Nanobody CDR3 Replacements at a Helix-and-Loop Site

The target is a DUF3368 domain-containing protein from the FCB group of bacteria, and the sequence shown may be one domain of it. The binder is a nanobody of 122 residues. Each candidate's fold, its contacts and its effect on binding were computed by modelling, not measured, so whether any of these proteins binds is unknown.

Target: MIIIDNTVLSNFARTNHLQLLELFCRSRGLIVQAVREEFQRGINRGLFPETDLSWMNQIDITDPKEIYLSQRYRLELGNGESDSLAIAVSRNHELLTDDRKARQIGFREQIRVSGSVGVLGSLIRRSTISLLEGNRMLAEFINAGYFSPVEELDDLI
Starting nanobody: QVQLQESGGGLVQAGGSLRLSCAKSGRTDDDNNGGWFRQAPGKEREFVAAIDMDGNKTNYADSVKGRFTILRDKGMNTAYLQMNSLEPEDTAVYYCAAFNDKHGRPHDSDFWGQGTQVTVSS

Predicted starting complex, target first:
């Protein structure tokens, strides 16, 4: 399963490419309540249009181990990132995040972590989009405020 | 809790300049990336500029590159947006933001100002 935090979700939503994130997830997309609420605040502030998130199933913390992990992660991360990471670590799910601290913790905990650039790279390798389309989408993310680690996807293929 | 207050908005003729200020107050123990967004009537709020917490990396929307400069004064806990060569299409409410994480999520900021109106007349 793939847990999606607001950082990756927002890049695709603000540029009207959520359908491609849905294709990347192949019906395995999960979202925590805290991330859903954060995204709704973005809608209320006019950062995204009204957006259908029903293709993701809701998942939330259900046991004491996950509560403990989330409380530890909140020392460095926001609520949505902490809950998402705690579940991803506890259940060995993939995490989609662009938050550098969340990515570092995920690597340390030995879970699969991908960011927005990683999602675009995967879509190109699957031939869902071309390299030209992927680079256009990356430019749209950057123009919407994303601090990308790269200016183009060419070397990541 | 961080509080943000914008100032420096107003009416200016096309080709003119304004400097917006964003004063950060309240709990100041967080190093945050700073950013500016704007919203014109009937449009979505759009990104304008961001600066990382160290002041070393900046990012601008294509529509403002070369005309706008984001600056940060950590000693005064203040961010600035210098706006030059203003055009009527720059007319909007300008919002400053402080991003709770340190990794370039300007649209995911936990803290927003109330906005300041900038109006550019032709």

Residues are numbered sequentially along each chain as shown, not by an antibody scheme. The site combined helical residues, among them N6, T7, S10, E38 and E81, with a loop running from G145 to P149. Against it the starting nanobody set framework residues F37, R45, F47 and W112, the CDR2 residues A50, K57 and N59, and much of CDR3. K57 and N59 lay against the target's F147, and CDR3 reached the helices. "The template" below means the best design so far, from which each candidate was made.

1. R105Q, in the middle of CDR3. This replacement brought a large predicted gain in affinity, and the candidate became the template. R105 had rested on the target's T7 and formed a salt bridge with E81. Q105 turned to the loop instead, touching Y146 and F147 and hydrogen-bonding through its side chain to the backbone of F147. A neutral polar side chain probably suited this loop better than a charged one.

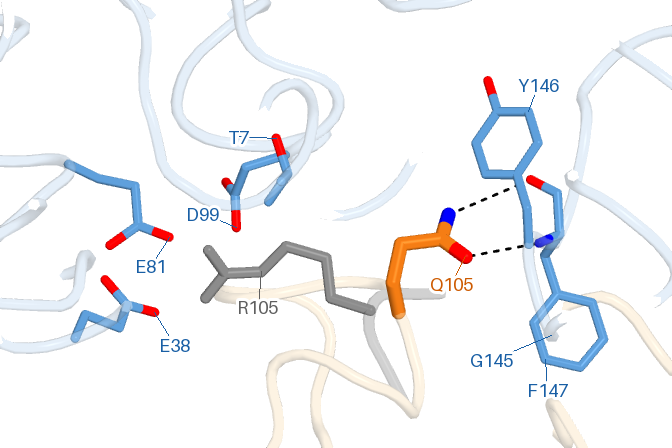
R105Q in close-up, with the old side chain gray, the new one orange and target residues, including T7, E81, Y146 and F147, blue. Here and below, any dashes link polar atoms that lie close in one sampled model; some don't hold up in repeat predictions, and the text doesn't count them.

2. G34M in CDR1, with K102G, G104R and D108P in CDR3. Together they were predicted to bind more tightly, and all four were carried forward. M34, like G34, touched nothing on the target. G102 gave up K102's contacts with E76 and L77 but paired backbone to backbone with R100. R104 reached Y146 and P149, where G104 had made little contact. D108 had hydrogen-bonded to N6 and S10 but sat near the like-charged E38; P108 lay against E38, G42, L47 and F48. Relief of that repulsion may have helped, but the binder also shifted its pose, and no single replacement can take the credit.

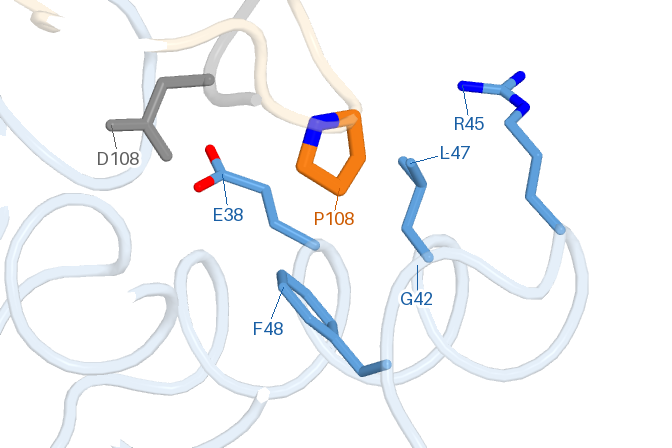
D108P in close-up, the old binder laid onto the new pose, with the target's E38, G42, R45, L47 and F48.

3. R104M and H107G, both in CDR3. Predicted affinity was essentially unchanged, and the template stayed as it was. M104 kept R104's contact with the target's Y146 and its backbone pairing with F147, but lost P149. H107 had only grazed T7, E38 and E81, and G107 only grazed L47. Methionine is long and nonpolar, which may be why it could still cover Y146.

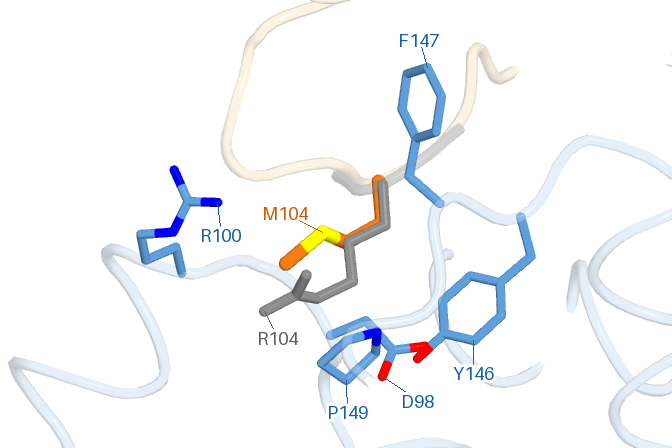
R104M in close-up, with the target's D98, R100, Y146, F147 and P149.

4. R104Y, at the same CDR3 position. The replacement alone gave a predicted loss, and R104 was kept. Y104 preserved the backbone pairing with the target's F147 and stacked against that residue, but it no longer covered Y146 or P149. The methionine candidate had held on to Y146, so losing that contact is a plausible, though unproven, reason for the difference.

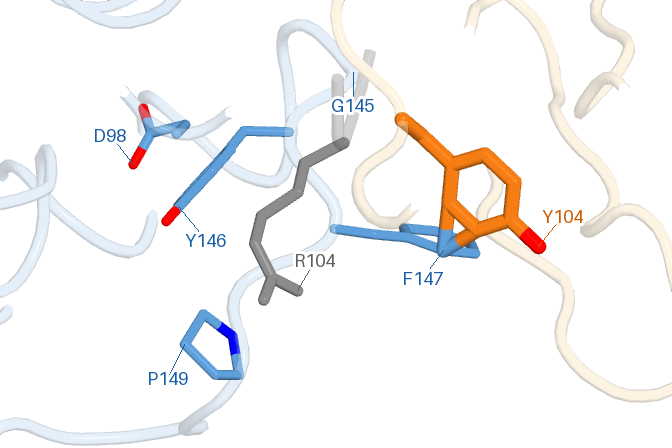
R104Y in close-up, with the target's D98, G145, Y146, F147 and P149.

5. D52Y and N59T in CDR2, with G102K and H103S in CDR3. The combination was predicted to be highly damaging and was dropped. Y52 did gain contact with the target's F147 and a side-chain hydrogen bond to the backbone of G145. Against that, T59 lost N59's hydrogen bonds to the backbone of I142 and Y146, S103 lost H103's hydrogen bond to E81, and K102 now sat against the target's K101. Two like charges side by side are unfavorable, but the four effects cannot be separated.

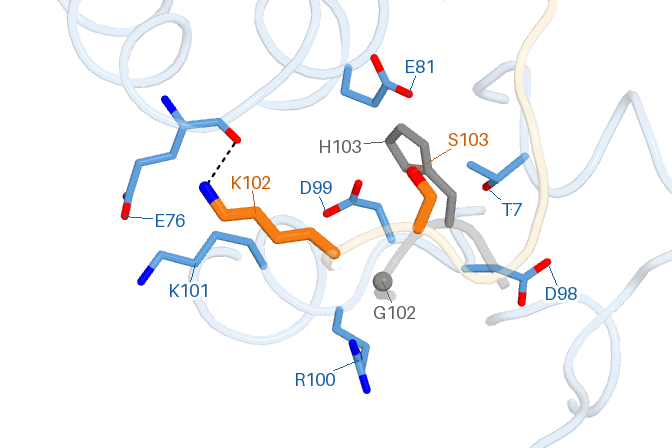
G102K and H103S in close-up, with target residues including E81, D99, R100 and K101.

6. G102N and H107Q, in CDR3. This pair was predicted to be advantageous, and both replacements entered the template. Q107 settled on the target's N6 and T7 and hydrogen-bonded to S10, where H107 had made only glancing contact. N102 barely met F147 and lost G102's backbone pairing with R100, while R104 let go of Y146 and of its pairing with F147. Glutamine's polar side chain is a natural match for the polar N6, T7 and S10, though this candidate alone could not say which replacement mattered.

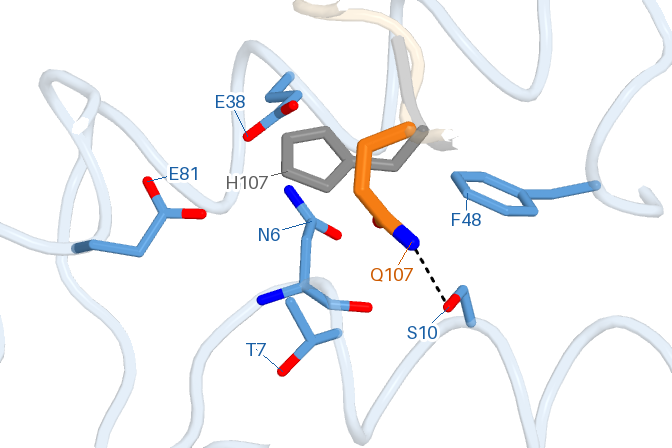
H107Q in close-up, with target residues including N6, T7, S10 and E38.

7. N102P, H103G, P108D and S109A, all in CDR3. Predicted affinity decreased sharply, and the template was retained. D108 recovered the starting design's hydrogen bonds to the target's N6 and S10, but again sat near E38. A109 made no steady contact, whereas S109 had hydrogen-bonded to E38 through both backbone and side chain. G103 lost H103's hydrogen bond to R100. R104 gained salt bridges with E38 and E81, evidently not enough to compensate. Negative charge beside E38 is a likely contributor, but only one among four changes.

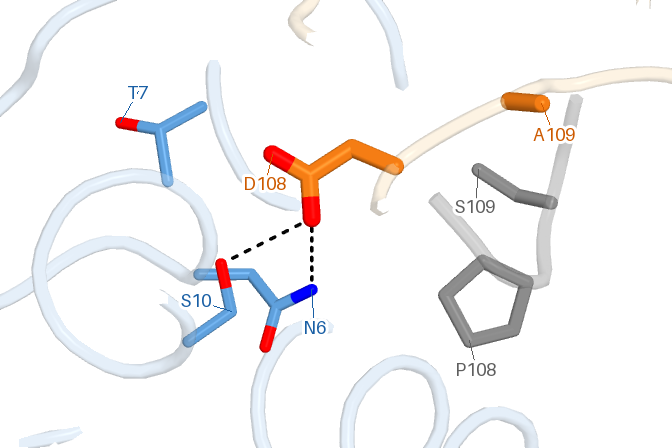
P108D and S109A in close-up, the old binder laid onto the new pose, with the target's N6, T7 and S10.

8. P108W and S109Y, neighbors in CDR3. A large predicted loss followed, and neither was kept. The model could not place this candidate reliably, so there are no new contacts to interpret. What was at stake is clear: P108 lay against the target's E38, G42, L47 and F48, and S109 hydrogen-bonded to E38. Two bulky aromatic side chains may have been too large for this spot.

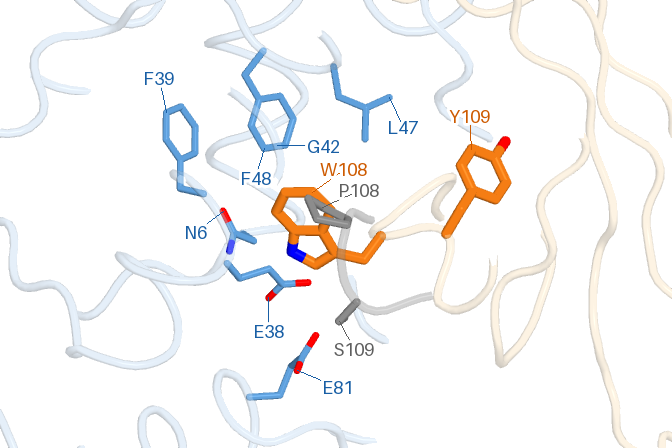
P108W and S109Y in close-up, the variant laid onto the earlier design's pose, with target residues including E38, G42, L47 and F48.

9. Q105Y, in CDR3. The replacement was predicted to be tolerated, with no real change, and Q105 stayed. Q105 had hydrogen-bonded to the target's N11 and R14 and touched G145. Y105 kept the hydrogen bond to R14 and the contact with G145, but gave up N11. Tyrosine, like glutamine, is neutral and can hydrogen-bond, which may explain the near-equivalence.

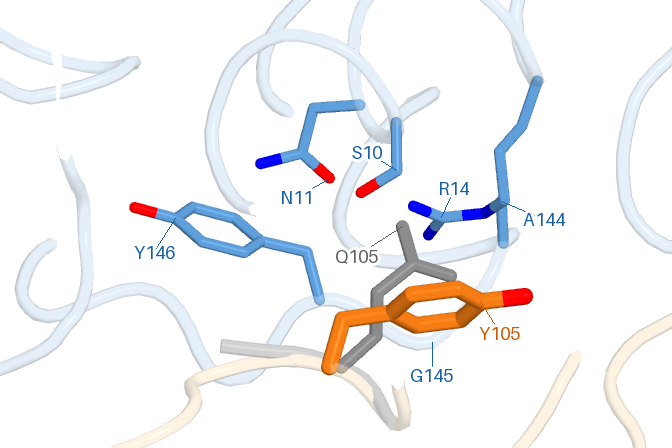
Q105Y in close-up, with target residues including N11, R14, G145 and Y146.

10. N102G, in CDR3. This single replacement gave a further predicted gain and was carried forward. Neither N102 nor G102 made more than slight contact with the target; the visible change was next door but one, where R104 again covered Y146, paired with the backbone of F147 and added a side-chain hydrogen bond to it. Glycine's lack of a side chain may have let the loop settle. This candidate also differed from the template of trials 3 to 6 only by Q107 in place of H107, so that replacement was, by itself, predicted to be favorable.

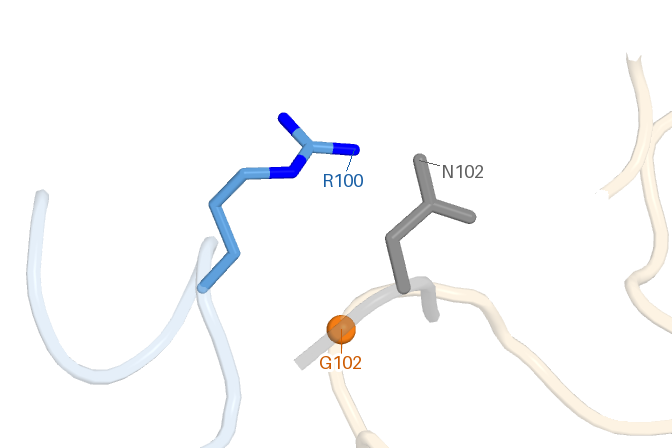
N102G in close-up, the old binder laid onto the new pose, with the target's R100.

11. N33L in CDR1 and P108D in CDR3. The pair was predicted to bind far more weakly and was rejected. On paper it had attractions: L33 rested on the target's F147, and D108 formed salt bridges with R41 and R45. Yet P108's contacts with E38, G42 and F48 disappeared, as did F99's contact with F147. A charged side chain may be a poor substitute for proline beside the nonpolar F48, but the contacts do not fully explain so large a loss.

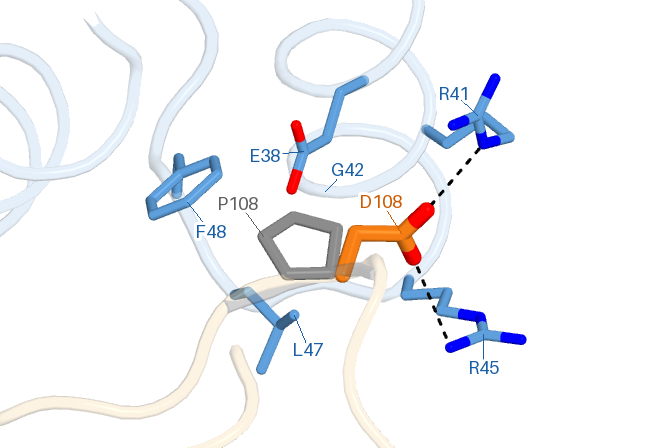
P108D in close-up, with the target's E38, R41, G42, R45, L47 and F48.

12. F99N and Q107V, in CDR3. Together they were predicted to be severely damaging, and the template did not change. F99 had lain against the target's F147, while N99 touched nothing steadily. V107 still met T7 but lost Q107's hydrogen bond to S10, which a valine side chain cannot make. Either loss could matter, and this candidate does not divide the blame.

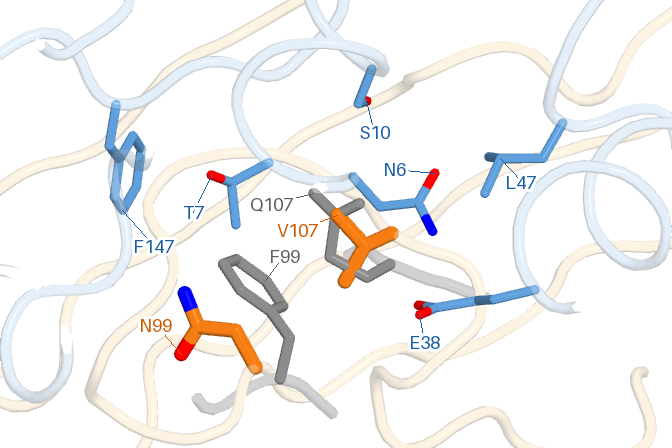
Q107V and F99N in close-up, with target residues including T7, S10 and F147.

13. K57S in CDR2, with F99L, H103G and P108D in CDR3. Predicted affinity fell heavily, and none of the four was kept. The binder had no dependable modelled position, so the new contacts cannot be read. The replaced side chains had included two that met the target's F147 (K57 and F99), one that touched T7 and hydrogen-bonded to D99 (H103), and the proline beside E38, G42 and F48. Much of the working surface was altered at once, and no one change can be blamed.

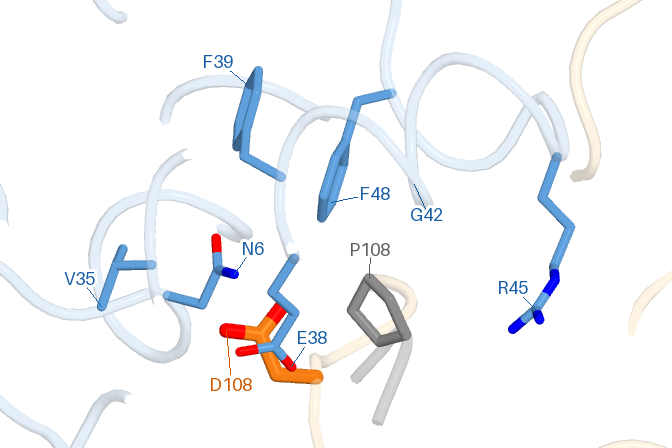
P108D in close-up, the variant laid onto the earlier design's pose, with target residues including E38, G42, R45 and F48.

14. K57L, in CDR2. Predicted binding was about the same, and K57 remained. Both side chains lay against the target's F147. The long hydrocarbon part of lysine probably does much the same work here as leucine, so the charge seems to count for little.

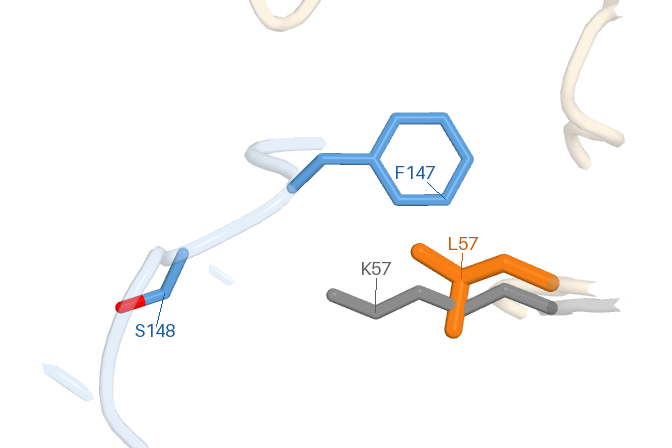
K57L in close-up, with the target's F147 and S148.

15. P108R, in CDR3. This lone replacement was predicted to be strongly damaging, and P108 stayed. R108 formed salt bridges with the target's E38 and E81 and touched T7, yet the pose moved and R104 lost its contacts with Y146 and F147. The new charge pairs evidently did not repay that cost; a long, charged side chain may simply not fit where compact proline does.

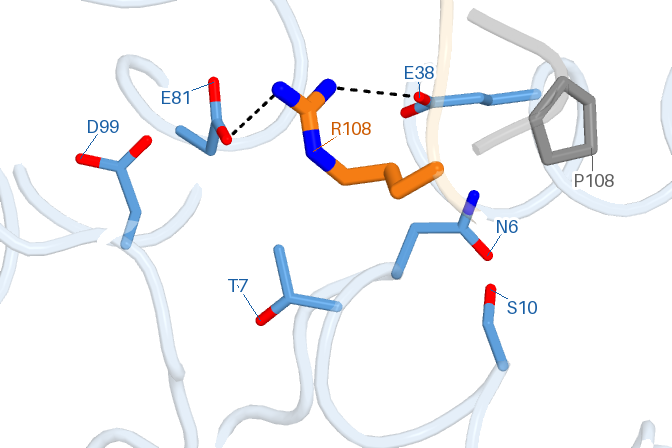
P108R in close-up, the old binder laid onto the new pose, with target residues including T7, E38 and E81.

16. P108Y, again in CDR3. The result was a predicted loss, less severe than with arginine, and the template held. Y108 stayed on the target's E38 and reached R41 and R45, but gave up G42, F48 and the backbone hydrogen bond to R45. Tyrosine's greater size is a reasonable suspect.

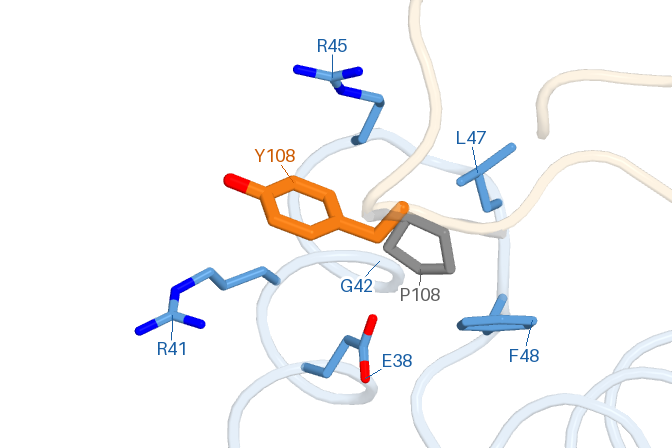
P108Y in close-up, with the target's E38, R41, G42, R45, L47 and F48.

17. D52N, in CDR2. The replacement was predicted to be neutral, and D52 was left in place. Both residues only skimmed the target's F147, so removing the negative charge probably had little to act on. The binder's R45 lost its contact with the target's L47, without visible consequence for the prediction.

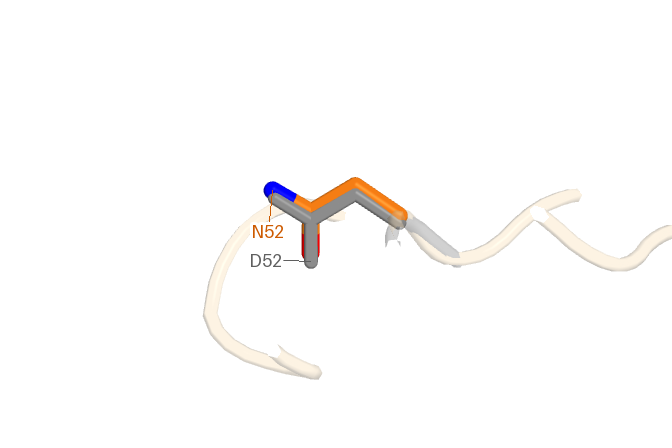
D52N in close-up, where no target residue is close enough to be drawn.

18. K57N in CDR2, with Q105W, P108F and S109R in CDR3. The set carried a large predicted loss and was not adopted. Once more the model gave no trustworthy placement. The template's side chains had met the target's F147 (K57), N11 and Y146 (Q105), F48 (P108) and E38 (S109). Large side chains at three CDR3 positions may have crowded the interface, but the cause cannot be isolated.

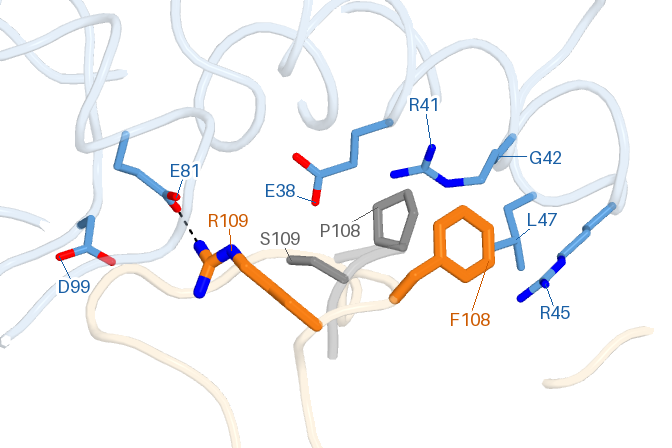
P108F and S109R in close-up, with target residues including E38, R41, R45 and F48's neighbor L47.

The best design overall was the candidate from trial 10, predicted to bind far more tightly than the start. It carried G34M, K102G, G104R, R105Q, H107Q and D108P.

Final nanobody: QVQLQESGGGLVQAGGSLRLSCAKSGRTDDDNNMGWFRQAPGKEREFVAAIDMDGNKTNYADSVKGRFTILRDKGMNTAYLQMNSLEPEDTAVYYCAAFNDGHRQPQPSDFWGQGTQVTVSS

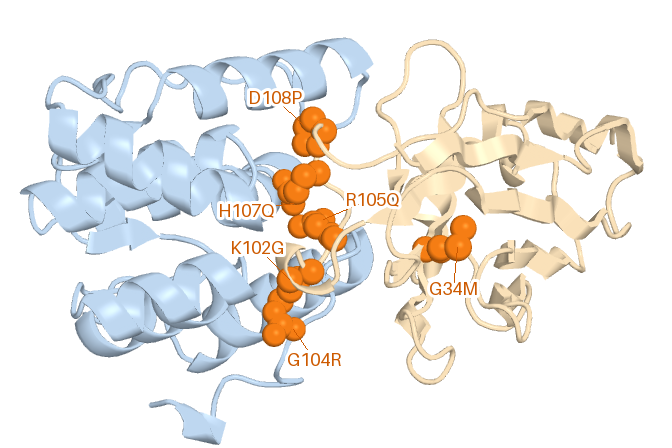
The whole final complex, with the target pale blue, the binder pale orange and the side chains that differ from the start as orange spheres.

What does this target want from a binder? The predictions favor two anchored regions. Around the target's F147, they favor K57 or L57, with N59 and F99 alongside; polar or shorter replacements at these three appeared only in failing combinations, so their individual cost is uncertain. Position 52 tolerated the loss of its charge.

In CDR3, the predictions favor glycine at 102, and at 105 a neutral side chain able to hydrogen-bond, glutamine or tyrosine, over arginine. R104 serves well against Y146 and the F147 backbone; methionine was tolerated alongside H107G, but tyrosine was not. Glutamine suits 107, facing T7 and S10.

Position 108 is the most exacting. Compact, nonpolar proline is favored beside E38, G42 and F48. Arginine and tyrosine each lost on their own, and aspartate, tryptophan and phenylalanine lost in company. S109, bonded to E38, is best left alone, though it was never tested singly. Above all, a new salt bridge is no guarantee of a better prediction: at 108, charge pairs formed and predicted affinity still fell.